Minibinder design against 8-oxo-dGTP diphosphatase

The target was 8-oxo-dGTP diphosphatase from Coriobacteriales.

Target sequence: MGTQDGKTVVRVAAAVIWRDDRVYAAQRGYGDMKDGWEFPGGKVEKGEAPEQALRREVREELGCELGGVFYLDTVEHDYDDFHLSMDVFACTPAAGETPRSNEHEAERWLARDELLDVEWLPADLDVVMSLGMSWDEVFTEGRL

Starting binder sequence: MTEAERRALERFARELQRVRHDVDGLKKTMNELFELAGEKPHLRPEIAVLLEQGAALLKAARKQERRRRRRGRSR

Co-folded model of the target and the binder:
């Protein structure tokens, strides 16, 4: 675990799970960012590639195996107490799989024009803005 | 960019300011900008500027809404 500008750097992987032209969003149920909405994911552990972390966290949190996974971007965000470095992946559930959160307060499938219907955490909002602007390029069936 | 496209972008800028304290209005306007970015990719640089402005306004409007809710809960 490194530091940046005197802050701890937290490296995470986030899953933008796409199905039926909607993305899966989940609301945090507790902690400092309670009630904020996020793309599911979590910390990349030592010795773990970001995609490995992604698949592990989605399995643990949502009981869901992923099919196609495609790296989109890395979002950097400075919170007051730490720096977030978030690898963002577009992905689909594996055939026959359905995400169902076992730890979030709420969950929703959002169309492009529904992306801002929930209050995203700050770093996740950056992802949402990019997705909203470039939706058709991101979610190309041949790539996922 | 056509004259009609320029006028449309100006209307979006005015709408963001008109609804700057209204979370739902900001969300609706920003969603319309997402749709425009899909329809007219050549306008994405201009749309990005408006979306940055919208995001800042949305953050402020949500913060103001949370303060009102906290004061209401105290009573």
């Amino acid at each position: 675990m490194g530091t940046q500008d005197g802050k701890t750097v937290v490296r995470v992987a986030a899953a933008v799970i796409w199905r039926d032209d909607r993305v899966y969003a989940a609301q945090r149920g507790y902690g400092d960012m309670k009630d904020g909405w996020e793309f599911p994911g979590g910390k990349v552990e030592k010795g773990e590639a970001p995609e490995q972390a992604l698949r592990r966290e989605v399995r643990e949190e949502l009981g869901c195996e992923l099919g196609g996974v495609f790296y989109l971007d890395t979002v950097e965000h400075d919170y007051d107490d730490f720096h977030l470095s978030m690898d963002v992946f577009a992905c689909t559930p594996a055939a026959g799989e359905t995400p169902r959160s076992n730890e979030h307060e709420a969950e929703r499938w959002l169309a492009r024009d529904e992306l801002l219907d929930v209050e995203w955490l700050p770093a996740d909002l950056d992802v949402v803005m990019s997705l909203g602007m470039s939706w058709d390029e991101v979610f190309t069936e041949g790539r996922l | 960019m056509t004259e009609a496209e320029r006028r449309a972008l100006e209307r979006f800028a005015r709408e963001l300011q008109r609804v700057r304290h209204d979370v739902d209005g900001l969300k609706k306007t920003m969603n319309e900008l997402f749709e425009l970015a899909g329809e007219k990719p050549h306008l994405r640089p201009e749309i990005a500027v408006l979306l940055e402005q919208g995001a800042a306004l949305l953050k402020a409007a949500r913060k103001q809404e949370r303060r009102r809710r906290r004061r209401g809960r105290s009573r």

However plausible, the structures and binding effects described here were all computed, not measured.

The first mutant, F34I with A37I, was predicted to leave the binder far less able to bind the target. In the binder's second helix, F34 had nestled among target L115, L116, M129 and G132 and made a backbone hydrogen bond to R112. I34 touched only target R112 and G132, while I37 met target M133 as alanine had. Losing the ring's hydrophobic reach was the likelier cause, though the edits were not separated. The starting sequence remained the working design.

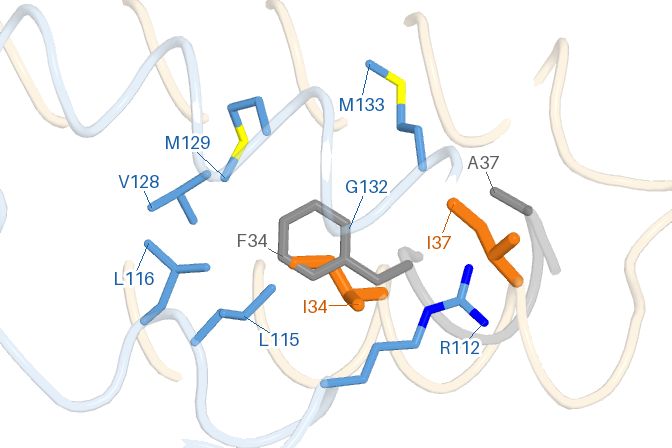
F34I and A37I near target L116, M129 and M133, with old side chains gray, new ones orange and target residues blue. These views use one predicted model apiece and draw its polar contacts as dashes; only those that persist from model to model count as bonds in the text.

V23P with A37Y made for a better predicted binder. Position 23 had no lasting target contact before or after, and Y37 lay against target M133 in place of alanine. Binder K27 gained a salt bridge to target D117, and binder R62 a hydrogen bond to the target L116 backbone, while binder F34 traded target R112 and L115 for M133. Neither edit could be credited alone, and both entered the working design.

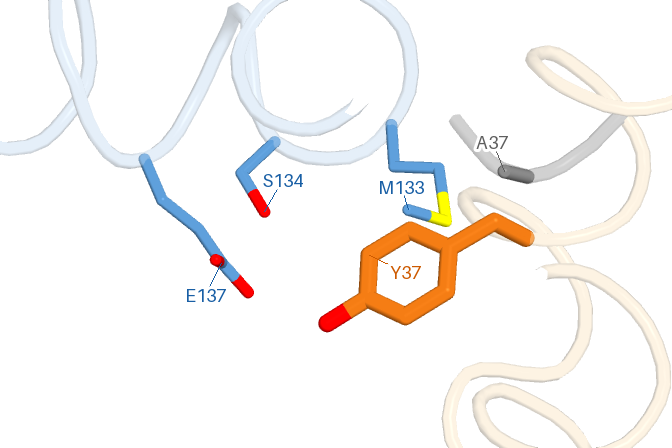
A37Y with target M133, S134 and E137.

The binder with K27Y and R44V was a far weaker predicted hit than the working design. The edits removed two positive side chains: K27, which had paired with target D117, and R44, which had leaned on target M133 from the third helix. The mutant could not be placed reliably on the target, so its contacts were unknown, and it was dropped.

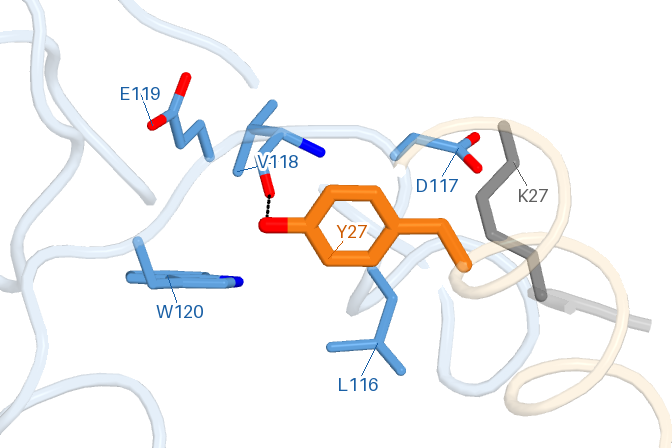
K27Y with target L116, D117 and E119.

The E46H mutant seemed, in the prediction, to bind about as strongly as the working design. Neither side chain at this third-helix position engaged the target consistently, which probably explained why losing the charge mattered little. The edit was not kept.

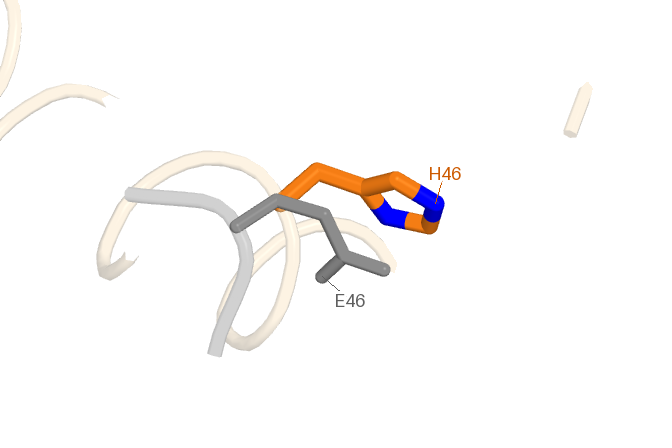
E46H, with no target residue near enough to draw.

With R44V and R62I, the binder's modelled grip loosened sharply. R44 had rested on target M133, and R62, further along the third helix, had hydrogen bonded to the backbone of target L116 and V118 and lain against E119. The short, nonpolar replacements could offer no such side-chain bonds. Neither held on to the target, and the binder moved. Both arginines stayed.

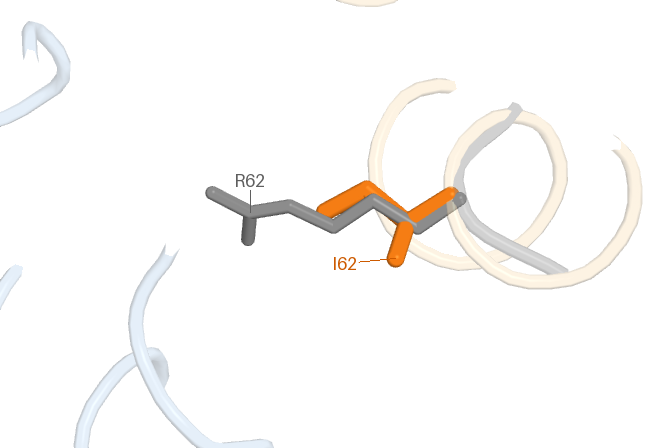
R62I, with the old binder laid onto the new pose and no target residue near enough to draw.

K27W with R62H was expected to leave the binder much less able to bind. W27 spread over target L116, E119, W120 and L125 but gave up the D117 salt bridge, while H62 only grazed target E119 and W120 and lacked arginine's backbone bonds. The binder changed position. Added hydrophobic contact apparently did not repay the lost polar links, and the pair was discarded.

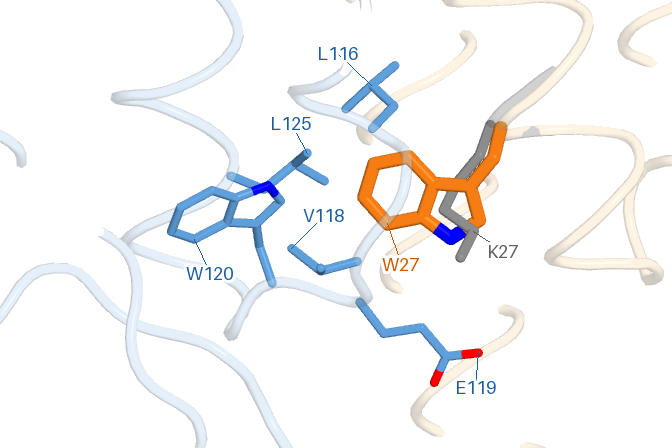
K27W with target L116, E119, W120 and L125, the old binder laid onto the new pose.

R66Y made for a far worse binder in the prediction. R66, in the third helix, had formed a salt bridge with target E119, whereas tyrosine found no stable partner and the binder settled differently. As a lone edit, it suggested that this charge pair helped hold the binder in place. R66 was retained.

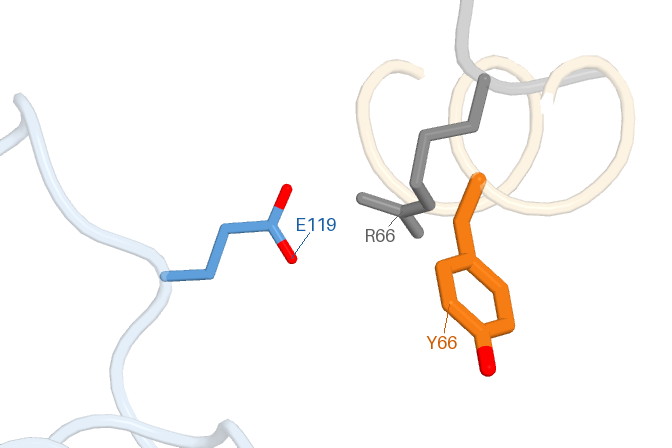
R66Y with target E119.

The binder with F34Y was computed to be a much weaker hit than the working design. Y34 hydrogen bonded to the target M129 backbone but no longer touched L116, and binder K27 and N31 lost their polar links to target D117 and D113. Accommodating a hydroxyl in this hydrophobic patch may have drawn the helix off its other partners. The edit was rejected.

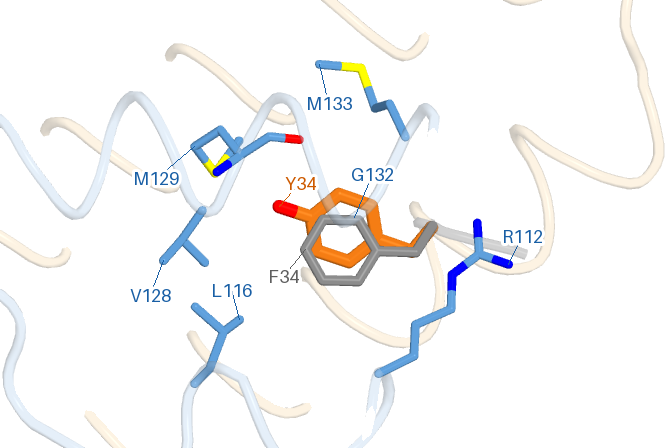
F34Y with target L116, M129, G132 and M133.

It seemed from the prediction that the L58F and R66H mutant bound far less strongly than the working design. In the third helix, L58 had only brushed target L116, and F58 rested on target L125. H66 reached target E119 through a hydrogen bond instead of a salt bridge. A mostly neutral histidine was plausibly a poorer partner for glutamate, though F58 could have contributed too. Neither edit was kept.

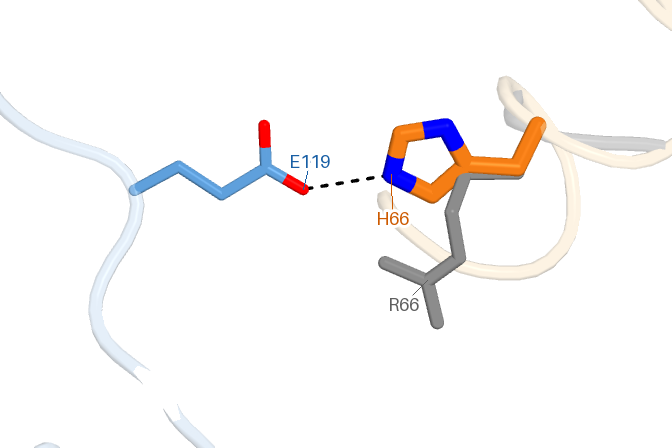
R66H with target E119, the old binder laid onto the new pose.

The predicted grip of the I47E mutant loosened greatly. I47, in the third helix, had made only glancing contact with target M133. Glutamate made no steady contact, and the binder slid into another position. A charge was probably unwelcome so near the hydrophobic patch, and I47 stayed.

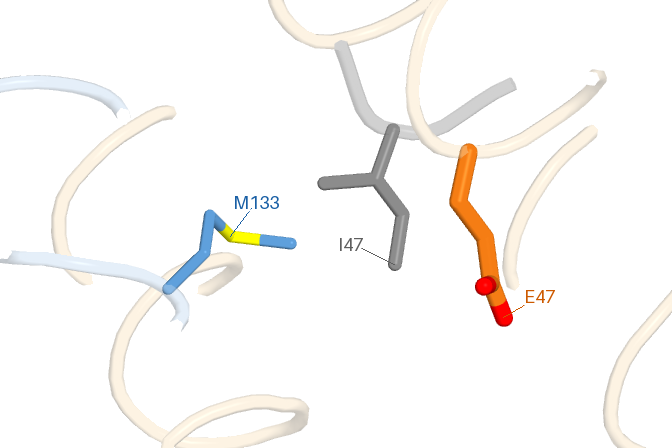
I47E with target M133.

F34E with E35V was predicted to leave the binder far less able to bind. F34 had covered target L116, M129, G132 and M133, while its neighbour E35 scarcely reached target R112. No dependable bound arrangement emerged. Burying a carboxylate in place of the ring would be costly, making F34E the more obvious suspect, and both edits were dropped.

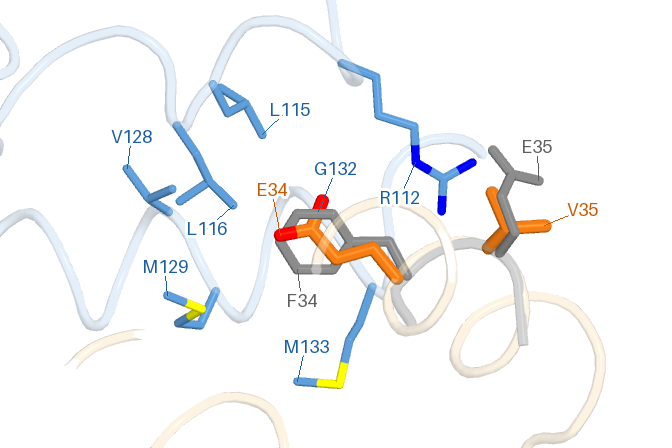
F34E and E35V laid onto the earlier design's pose, with target R112, L116, M129 and M133.

L51M with R66K made for a much worse predicted binder. In the third helix, M51 sat against target M129 and M133 as leucine had, and K66 preserved the salt bridge with target E119. Binder R44 came away from target M133, but the contacts did not explain so large a loss. The working design stood.

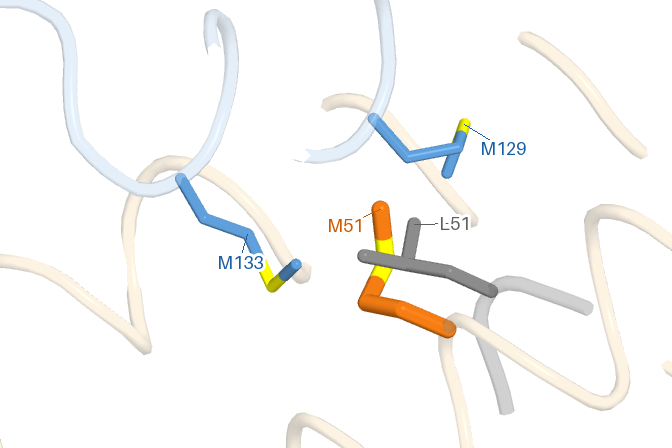
L51M with target M129 and M133.

The binder with N31E and A55G was a far weaker computed hit than the working design. N31, in the second helix, had hydrogen bonded to the target D113 backbone, and A55, in the third, had lightly touched target L125 and M129. The mutant's placement was too uncertain to interpret. Glutamate may have been repelled by target D113, or glycine may have destabilized the helix. Neither was carried forward.

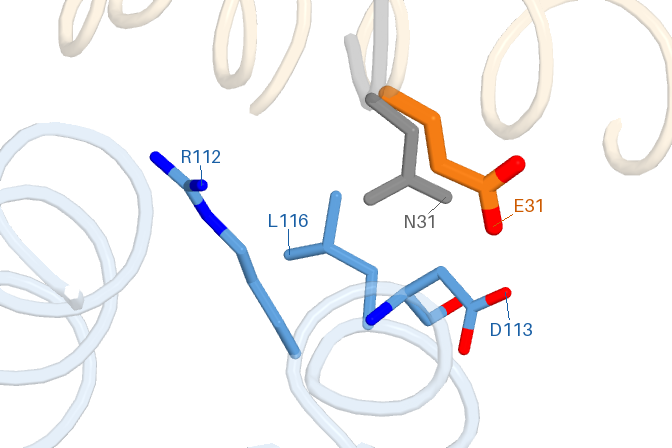
N31E laid onto the earlier design's pose, with target R112, D113 and L116.

As modelled, the F34W mutant appeared to bind much less strongly than the working design. W34 kept all of phenylalanine's partners and added target L115 and V128, so the contacts alone gave no reason for the loss. Taken with F34Y, the result suggested a site that fitted phenylalanine closely and took larger side chains poorly. F34 remained.

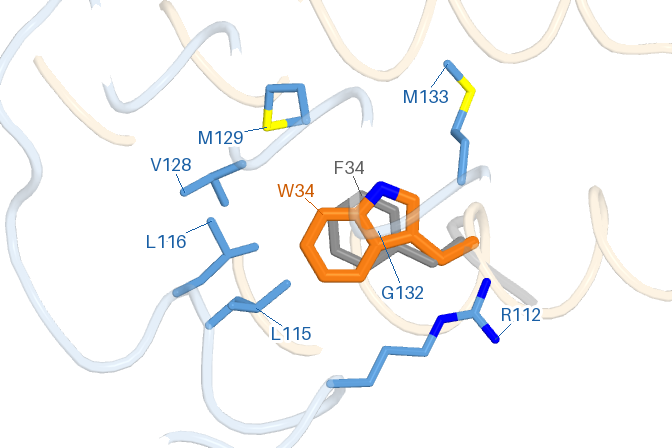
F34W with target L115, L116, V128, M129 and M133.

With K27R and R44M, the predicted grip loosened markedly. R27 formed its salt bridge with target E119 instead of D117, and M44 lost arginine's hold on target M133. The binder shifted, and its R66 no longer paired with target E119. R27 may have competed for that glutamate, although its effect was not isolated. Both edits were set aside.

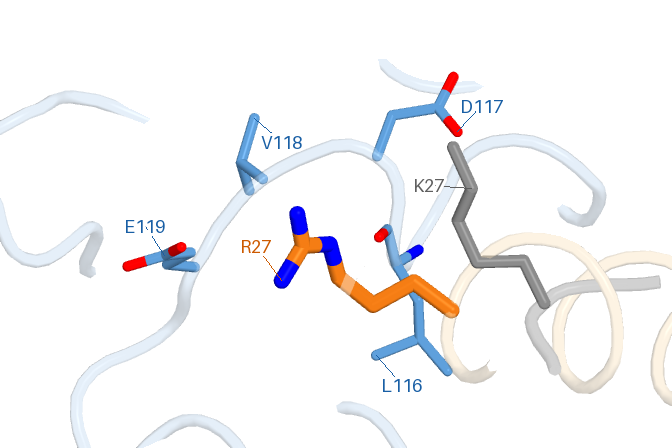
K27R with target L116, D117 and E119.

Y37G was predicted to leave the binder better able to bind. Tyrosine had pressed on target M133, which glycine hardly touched. However, binder G38 gained a backbone-to-backbone hydrogen bond with target M133, binder R44 bonded to that same residue's backbone, and binder F34 left target M133 and recovered its backbone bond to R112. Removing the side chain probably let the two main chains draw closer. G37 joined P23 in the working design.

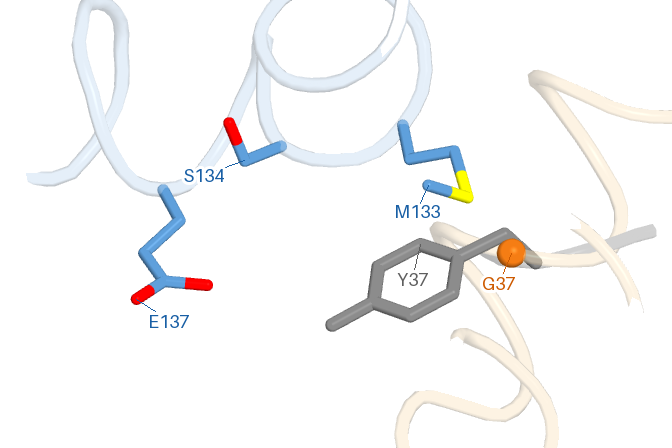
Y37G with target M133, S134 and E137.

D22S with Q53E made for an essentially unchanged binder in the prediction. Position 22, in a loop, and position 53, in the third helix, had no persistent target contact before or after, which likely explained the tolerance. The edits were not adopted.

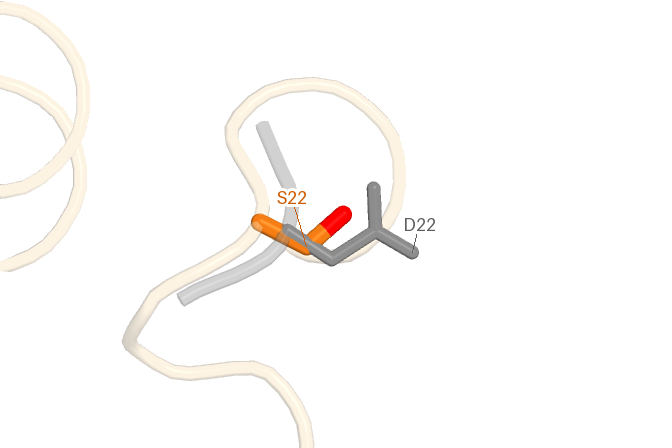
D22S, with no target residue near enough to draw.

The binder with K27F was a weaker predicted hit than the working design. F27 lay against target L116 and D117 but could not form lysine's salt bridge with the aspartate. This single edit suggested that the charge contributed something that packing alone did not, and K27 was kept.

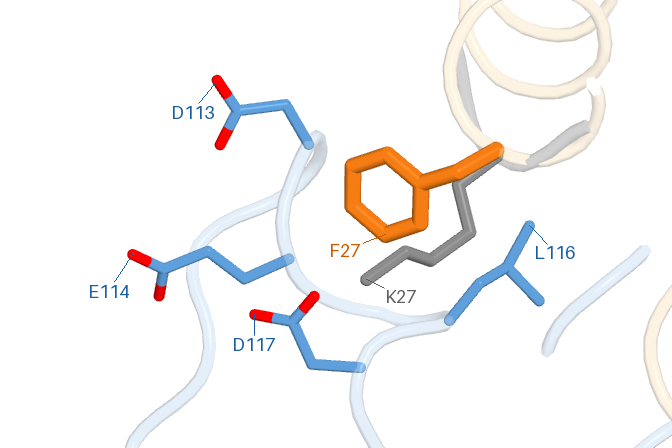
K27F with target D113, E114, L116 and D117.

The best design overall carried V23P and A37G, the latter reached by way of tyrosine. It was predicted to bind far better than the starting design, and its interface was modelled with confidence.

Final binder sequence: MTEAERRALERFARELQRVRHDPDGLKKTMNELFELGGEKPHLRPEIAVLLEQGAALLKAARKQERRRRRRGRSR

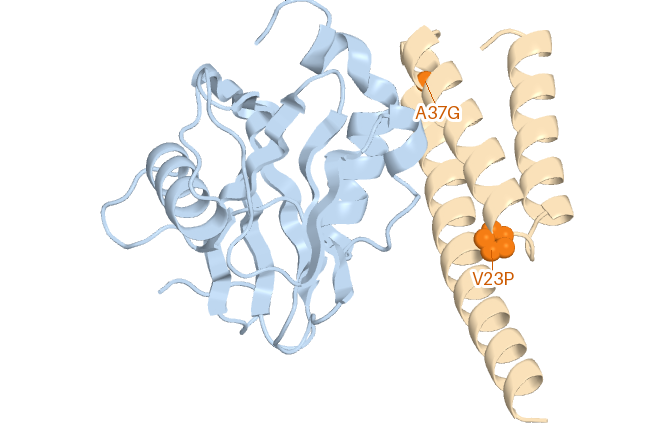
The final complex, with the target pale blue, the binder pale orange and side chains that differ from the start as orange spheres.

For this target, the predictions favored a closely fitted hydrophobic center flanked by polar links. Binder M30, F34, I47 and L51 covered the patch formed by target L116, M129, G132 and M133, with phenylalanine preferred over everything else tried at position 34. Binder K27 and R66 supplied positive charges for target D117 and E119. Binder N31, R44 and R62 hydrogen bonded to the target backbone at D113, M133 and L116 respectively, and R44 also paired with target E137, though these binder residues were only ever changed alongside another edit. At position 37, glycine was favored over tyrosine, apparently because it let binder G38 reach the target backbone.

The predictions disfavored a larger or more polar side chain at binder position 34, a negative charge at 47, and aromatic rings in place of the salt bridges at 27 and 66. Even mutants containing the charge-preserving K27R or R66K fared poorly, and extra contacts were no guarantee of better predicted binding. The edits tried away from the interface at 22, 46 and 53 made little difference.